# A nanobody against a single-strand DNA-binding protein

A leucine on a β-strand, close to a helix bearing arginines and alanines, marks this site on the single-strand DNA-binding protein from Geodermatophilaceae. The structures and the effects on binding described here are all computed, and none has been measured.

Target sequence, possibly one domain of the protein: MSVAVIDRNTVVLRGRMSAPAELTSLPSGDTLVSFRIVVRRPEPRARGQSVDVLTCITYDRALQRRVAAWEAGEVIEVEGALQRRFWRTPGGTASVCEVNCRRGRKVPRASGATKAPRAERTGQSR

Starting nanobody: DVQLQESGGGLVQAGGSLRLSCAASGSVLSFALMGWWRQAPGKEREFVARILNGVRRTLADSVKGRFTISIDSAENTLALQMNRLKPEDTAVYYCFAFEDDLYWGQGTQVTVSS

Backbone model:
Amino acid sequence: MSVAVIDRNTVVLRGRMSAPAELTSLPSGDTLVSFRIVVRRPEPRARGQSVDVLTCITYDRALQRRVAAWEAGEVIEVEGALQRRFWRTPGGTASVCEVNCRRGRKVPRASGATKAPRAERTGQSR
Amino acid sequence: DVQLQESGGGLVQAGGSLRLSCAASGSVLSFALMGWWRQAPGKEREFVARILNGVRRTLADSVKGRFTISIDSAENTLALQMNRLKPEDTAVYYCFAFEDDLYWGQGTQVTVSS
Repeated sequence: MSVAVIDRNTVVLRGRMSAPAELTSLPSGDTLVSFRIVVRRPEPRARGQSVDVLTCITYDRALQRRVAAWEAGEVIEVEGALQRRFWRTPGGTASVCEVNCRRGRKVPRASGATKAPRAERTGQSR
Repeated sequence: DVQLQESGGGLVQAGGSLRLSCAASGSVLSFALMGWWRQAPGKEREFVARILNGVRRTLADSVKGRFTISIDSAENTLALQMNRLKPEDTAVYYCFAFEDDLYWGQGTQVTVSS
């Protein structure tokens, strides 16, 4: 009997959401939330790509509720596992890499800009 | 169990207006996130508008200035006012509500003729 290796797969990203998250009902009845994060490269080249647009997903219900409320342009930080998803196409097997997030938060602005209190939930109907 | 039902779709000439409504049964329509997505034939579904916590509205760039989203608490409905409609707005419009679970309506057809 061999001792199993303890693998590590942890990704932490901080960047901006590019668009509101997409919500999908899966055949199981579960919800999938997906979004993209724009991350600046730490040492940009004079030529070529200066950012990466990375796909993130989450199956975690508490995180889904938070992510679903985030807006395009929000600075966020997420933590998860990098996973490669495959599927068949007429031209062969295709794949993408996605970060399967288990944690995430909005990042407060460093400038200390005055923020309104959390959106009012008073009974004013409209 | 929550059920959502859209109404107000139909055929309208370009430049016209429609008001979609989404009624909830089995619950008060007070979910943290509510809104509308649409799907045109042969295309992926597309975000239209949402309202967060009853107050913060977000609209897709393609409909900003033409569409308005609102909640009528007295009628327990979510509304989408659609003005200056274009043929490109032709789609099935789906209402959704999300907090812990995701609920979708059955959809209502909007057809904009040129």

Residues are numbered sequentially along each chain, not by an antibody scheme. Every edit is in the nanobody, and each variant is built on and compared with the incumbent, the best design so far.

## 1. Leu102Val

Leu102Val gives a far poorer predicted binder. In the starting design, this CDR3 leucine lies against the target's strand residues Leu23, Thr24 and Thr31. Valine is shorter and branches nearer the backbone, so it may fit less well with the loop as it stands. The variant has no reliable modelled placement to confirm this.

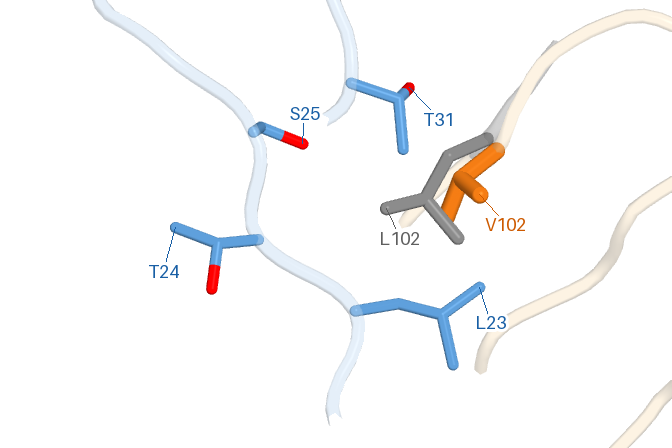
Leu102Val laid onto the earlier pose, with the old side chain gray, the new one orange, and target Leu23, Thr24, Ser25 and Thr31 blue. Throughout, dashed lines are the polar contacts of just the one model drawn; the description keeps to bonds found in a majority of the models.

## 2. Phe98Tyr

With Phe98Tyr, the nanobody is a much poorer predicted binder. Phe98 of CDR3 sits between the target's Leu23 and helix residues Gln64, Arg65 and Ala68. No convincing complex emerges with tyrosine, whose hydroxyl may lack room or a polar partner there.

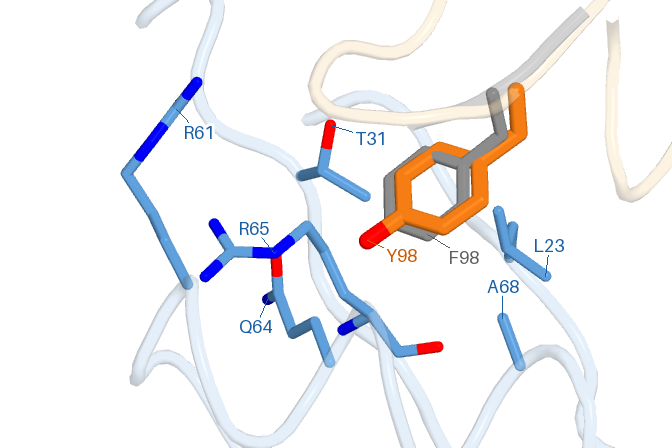
Phe98Tyr with target Leu23, Thr31, Arg61, Gln64, Arg65 and Ala68.

## 3. Asp101Leu + Leu102Val

Asp101Leu + Leu102Val is a better predicted binder and becomes the incumbent. The pose shifts, and CDR3 gives up its links to target Arg61: the salt bridge from Asp101 and the backbone hydrogen bond from Asp100. Leu101 instead rests against target Asp30. Val102 keeps the leucine's contacts, adds target Ser25, and hydrogen-bonds through its backbone to Ser25 and Thr31.

The same valine fares badly alone, so its effect depends on its neighbour. Releasing Arg61 may let the loop settle along the strands, although Asp101Leu is never tested separately.

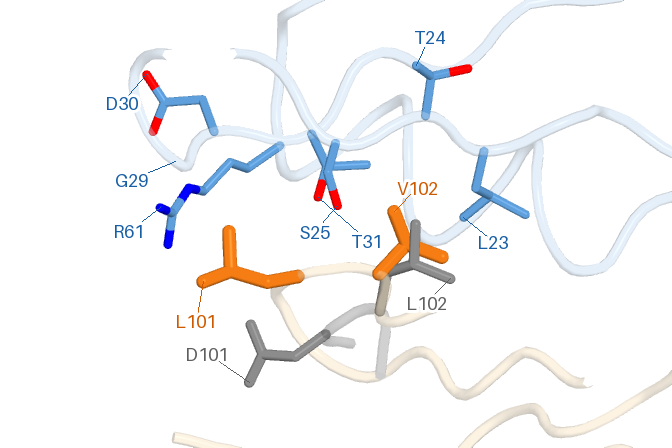
Asp101Leu and Leu102Val with target Leu23, Thr24, Ser25, Gly29, Asp30, Thr31 and Arg61.

## 4. Glu99Ser

A far poorer predicted binder results from Glu99Ser, with no dependable pose. Glu99 in CDR3 only grazes target Arg65. Serine removes a negative charge near that arginine, but so faint a contact does not explain so large a drop.

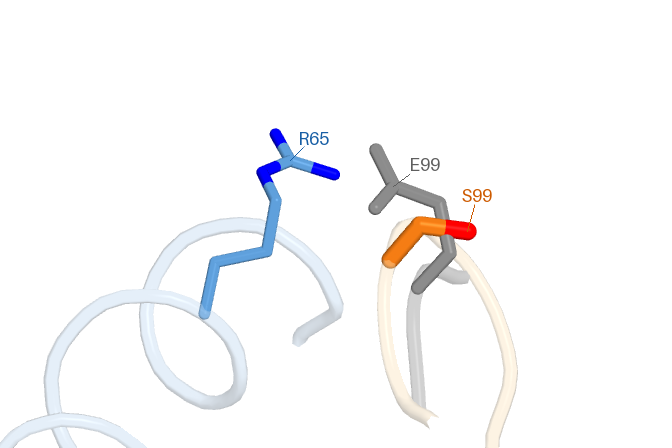
Glu99Ser with target Arg65.

## 5. Phe96Tyr

Phe96Tyr makes a much poorer predicted binder. Phe96, at the base of CDR3, has only marginal contact with target Leu23. The added hydroxyl leaves the placement of the nanobody uncertain, for reasons the contacts do not reveal.

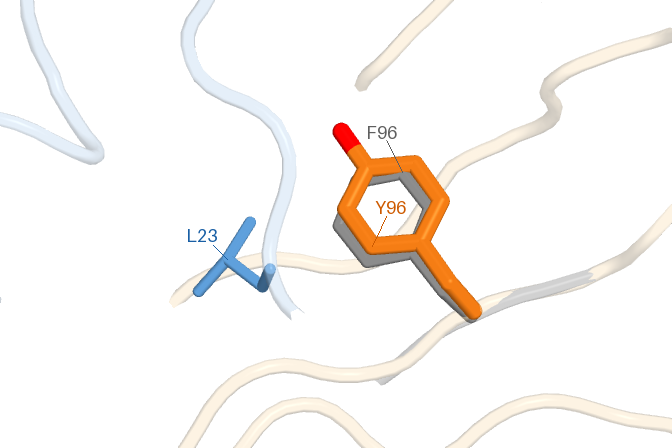
Phe96Tyr laid onto the earlier pose, with target Leu23.

## 6. Arg56Asn + Phe98Tyr

The pair Arg56Asn + Phe98Tyr is a far poorer predicted binder and cannot be placed with confidence. In the incumbent, Arg56 of CDR2 just brushes target Glu71, while Phe98 contacts target Leu23, Arg65 and Ala68. Asparagine removes a complementary charge, but the tyrosine, already unfavorable in variant 2, could account for the result by itself.

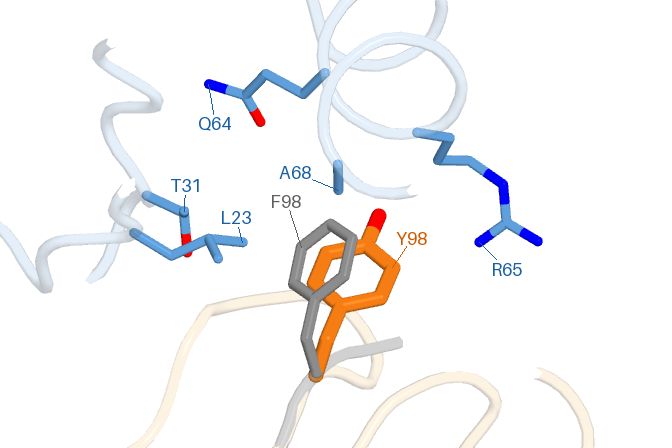
Phe98Tyr laid onto the earlier pose, with target Leu23, Thr31, Gln64, Arg65 and Ala68.

## 7. Leu59Lys + Phe96Trp

Combining Leu59Lys + Phe96Trp yields a much poorer predicted binder, without a settled pose. Leu59 in CDR2 has no steady contact with the target, and Phe96 only skims target Leu23. Tryptophan may be too bulky, or lysine may disturb CDR2, but the two effects cannot be separated.

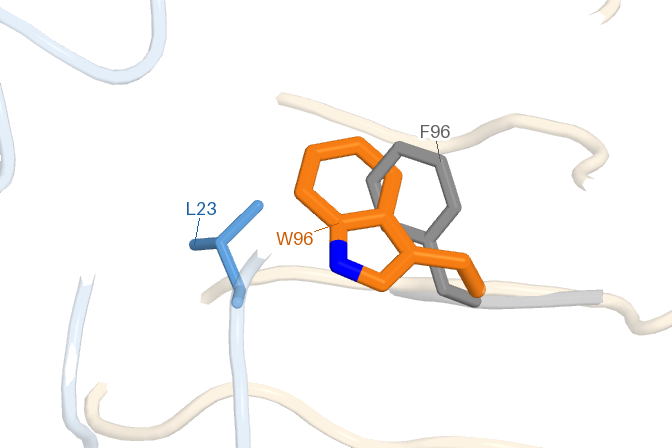
Phe96Trp laid onto the earlier pose, with target Leu23.

## 8. Thr58Ile

Thr58Ile is a far poorer predicted binder, and no trustworthy complex is modelled. Thr58 of CDR2 hydrogen-bonds to target Glu71 in the starting design, though it touches it only lightly in the incumbent. Isoleucine has no hydroxyl and adds hydrocarbon near a carboxylate, a plausible mismatch.

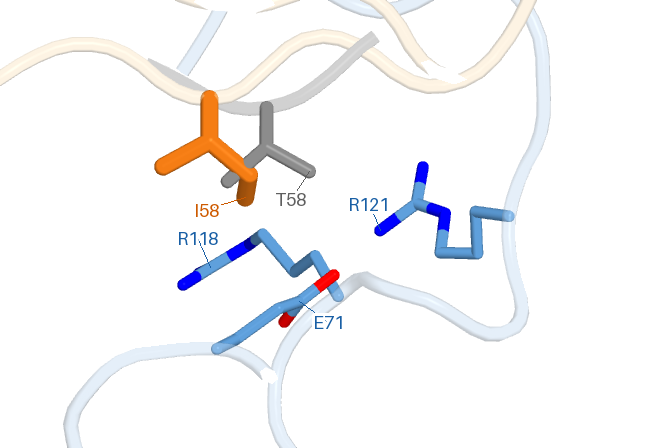
Thr58Ile with target Glu71, Arg118 and Arg121.

## 9. Arg56Gln + Phe98Ile

Arg56Gln + Phe98Ile leaves the nanobody a much poorer predicted binder, with its position unresolved. Glutamine removes the positive charge near target Glu71. Isoleucine stays hydrophobic but may not span target Leu23, Arg65 and Ala68 as the flat ring does. Either edit could be responsible.

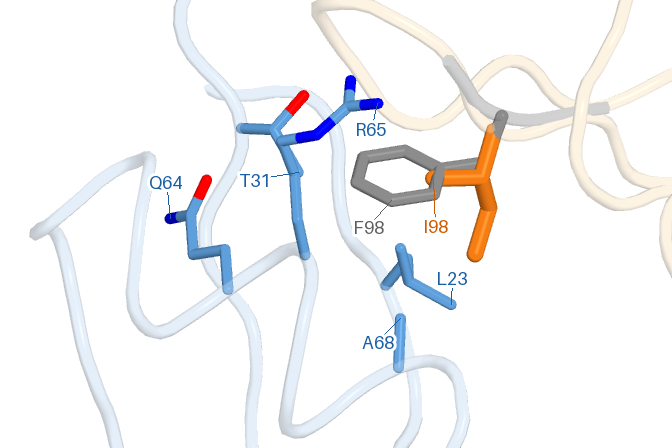
Phe98Ile laid onto the earlier pose, with target Leu23, Thr31, Gln64, Arg65 and Ala68.

## 10. Arg56Lys + Phe96Tyr + Glu99Ser

Together, Arg56Lys + Phe96Tyr + Glu99Ser make a better predicted binder, and all three are carried forward. Lys56 forms a salt bridge with target Glu71, which the arginine had only brushed. Tyr96 now sits firmly against target Leu23, while Ser99 remains at the fringe of target Arg65. The backbone hydrogen bond from Val102 to target Ser25 is lost.

Phe96Tyr and Glu99Ser are each strongly unfavorable alone on the same incumbent. The salt bridge may steady a pose that accommodates them, but no variant isolates the lysine, so the gain belongs to the combination.

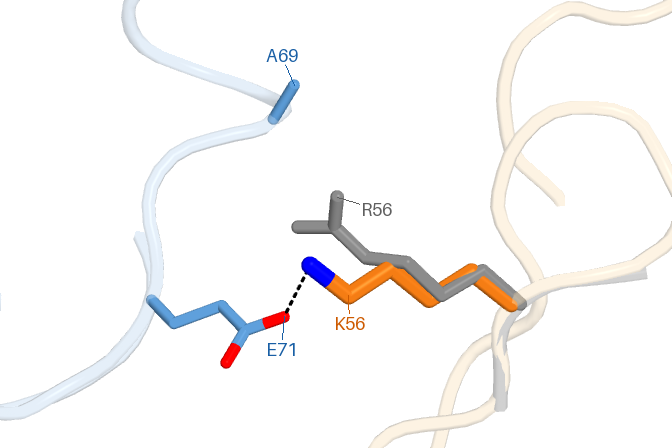
Arg56Lys with target Ala69 and Glu71.

## 11. Ala32Phe

Ala32Phe produces a better predicted binder, which takes over as the incumbent. Ala32 in CDR1 makes no lasting contact with the target, whereas phenylalanine reaches Arg65 and Ala69 on the target's helix. Nanobody Leu52 loses its own contact with Ala69. An aromatic ring can cover both an alanine methyl and the hydrocarbon stem of an arginine, and this added packing probably explains the gain.

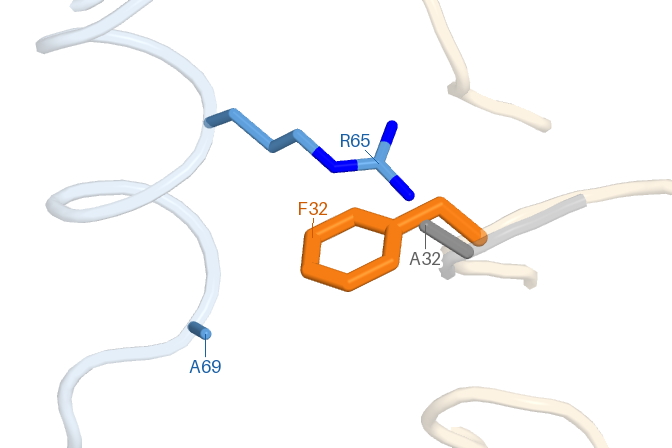
Ala32Phe with target Arg65 and Ala69.

## 12. Leu33Ala + Tyr96Ala

With Leu33Ala + Tyr96Ala, the design is a far poorer predicted binder. Leu33 of CDR1 covers target Ala68, and Tyr96 meets target Leu23. Once both are trimmed, Ala33 only grazes Leu23 and Ala96 has no steady partner.

The pose shifts. Nanobody Phe32 leaves Ala69 and gains Leu23, Leu52 meets Ala68, and Arg50 gains a hydrogen bond to the backbone of target Ala21. Framework Trp37 loses target Ala21 and Glu22. The new contacts apparently do not replace the lost packing, though each edit's share is unknown.

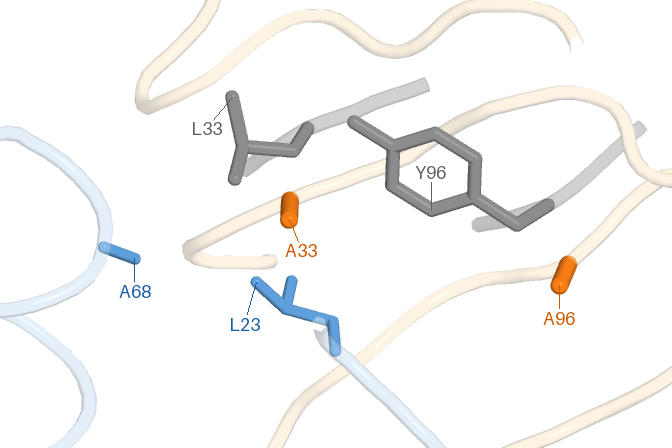
Leu33Ala and Tyr96Ala with target Leu23 and Ala68.

## 13. Phe32Asp

Phe32Asp is a much poorer predicted binder and has no credible pose. Aspartate might in principle pair with target Arg65, but it gives up the ring's contact with that residue and Ala69. Taken with variant 11, this suggests that the spot favors nonpolar surface over an opposite charge.

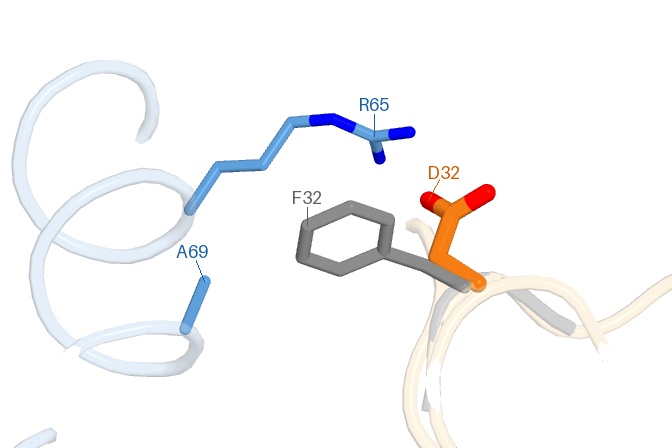
Phe32Asp laid onto the earlier pose, with target Arg65 and Ala69.

## 14. Tyr96His + Ser99Thr + Leu101Arg

A far poorer predicted binder comes from Tyr96His + Ser99Thr + Leu101Arg. His96 keeps only a light touch on target Leu23. Arg101 abandons the leucine's contact with target Asp30, forms no salt bridge with it, and merely skims target Thr31. Framework Trp104 also loses its hydrogen bond to the Leu23 backbone.

Thr99 gains a backbone hydrogen bond to target Arg65, and nanobody Leu52 regains Ala69. The looser hold on the strands seems to outweigh these additions, but no single edit can be blamed.

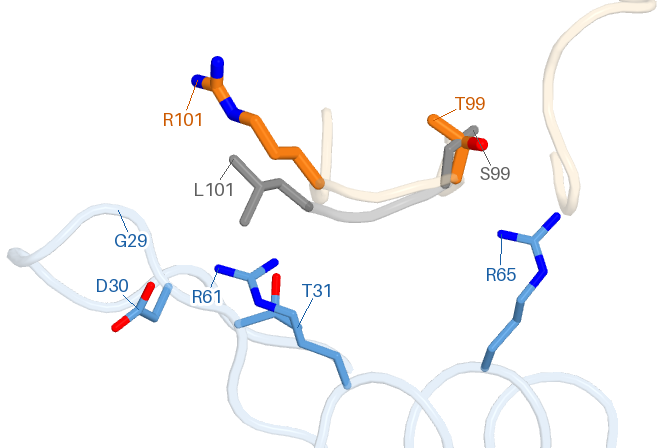
Leu101Arg and Ser99Thr with target Gly29, Asp30, Thr31, Arg61 and Arg65.

## 15. Leu33Tyr + Arg50Leu + Tyr96Phe

Leu33Tyr + Arg50Leu + Tyr96Phe gives a much poorer predicted binder, with no well-defined placement. Arg50 of CDR2 lies against target Ala69 and hydrogen-bonds to the backbone of Ala68, Ala69 and Trp70, where the helix ends. Exposed carbonyls at a helix end suit arginine, and a leucine side chain cannot bond to them. That is a likely cost, but Tyr33 may also crowd target Ala68, and Phe96 may loosen the contact with target Leu23.

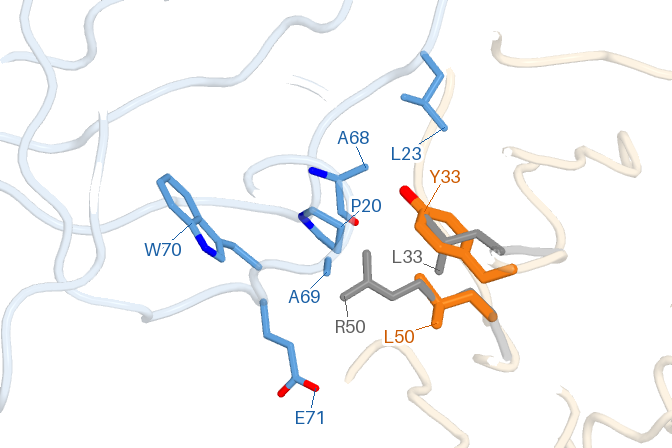
Arg50Leu and Leu33Tyr laid onto the earlier pose, with target Pro20, Leu23, Ala68, Ala69, Trp70 and Glu71.

## 16. Tyr96Arg

Tyr96Arg is a far poorer predicted binder, and its pose is uncertain. The edit replaces the ring against target Leu23 with a flexible, charged side chain, probably a poor partner for leucine.

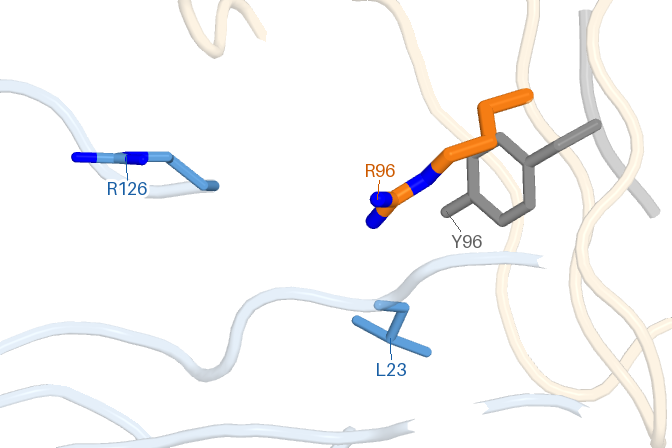
Tyr96Arg laid onto the earlier pose, with target Leu23 and Arg126.

## The resulting design

Variant 11 is the best overall, carrying Ala32Phe + Arg56Lys + Phe96Tyr + Glu99Ser + Asp101Leu + Leu102Val. It is a far better predicted binder than the starting nanobody, and its interface is modelled with confidence.

Final sequence: DVQLQESGGGLVQAGGSLRLSCAASGSVLSFFLMGWWRQAPGKEREFVARILNGVKRTLADSVKGRFTISIDSAENTLALQMNRLKPEDTAVYYCYAFSDLVYWGQGTQVTVSS

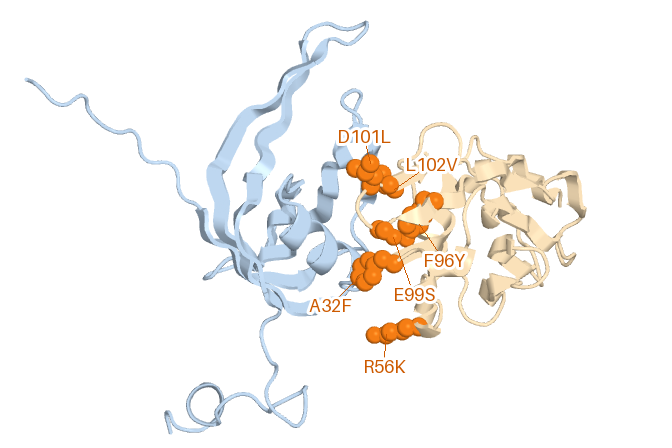
The final complex, with the target pale blue, the nanobody pale orange, and side chains that differ from the start as orange spheres.

## What the target wants

The predictions favor nonpolar cover over target Leu23 and the neighbouring helix. Nanobody Phe98 spans the two, Tyr96 meets Leu23, Leu33 covers Ala68, and Phe32 lies over Arg65 and Ala69. Along the target's strands, they favor Leu101 paired with Val102, whose backbone bonds to Thr31.

Polar contacts border this packing. The favored design has Arg50 at the end of the target's helix, with Lys56 and the Thr58 hydroxyl facing target Glu71. Its framework contributes too: Trp37 and Phe47 cover the target from Pro20 to Glu22, Glu44 pairs with target Arg36, and Trp104 bonds to the Leu23 backbone.

The predictions disfavor aspartate at nanobody position 32, isoleucine at 58, arginine at 96 and tyrosine at 98, as well as trimming 33 and 96 together. They also caution against judging edits only one at a time: Val102, Tyr96 and Ser99 each fare badly alone, yet all belong to the best predicted binder.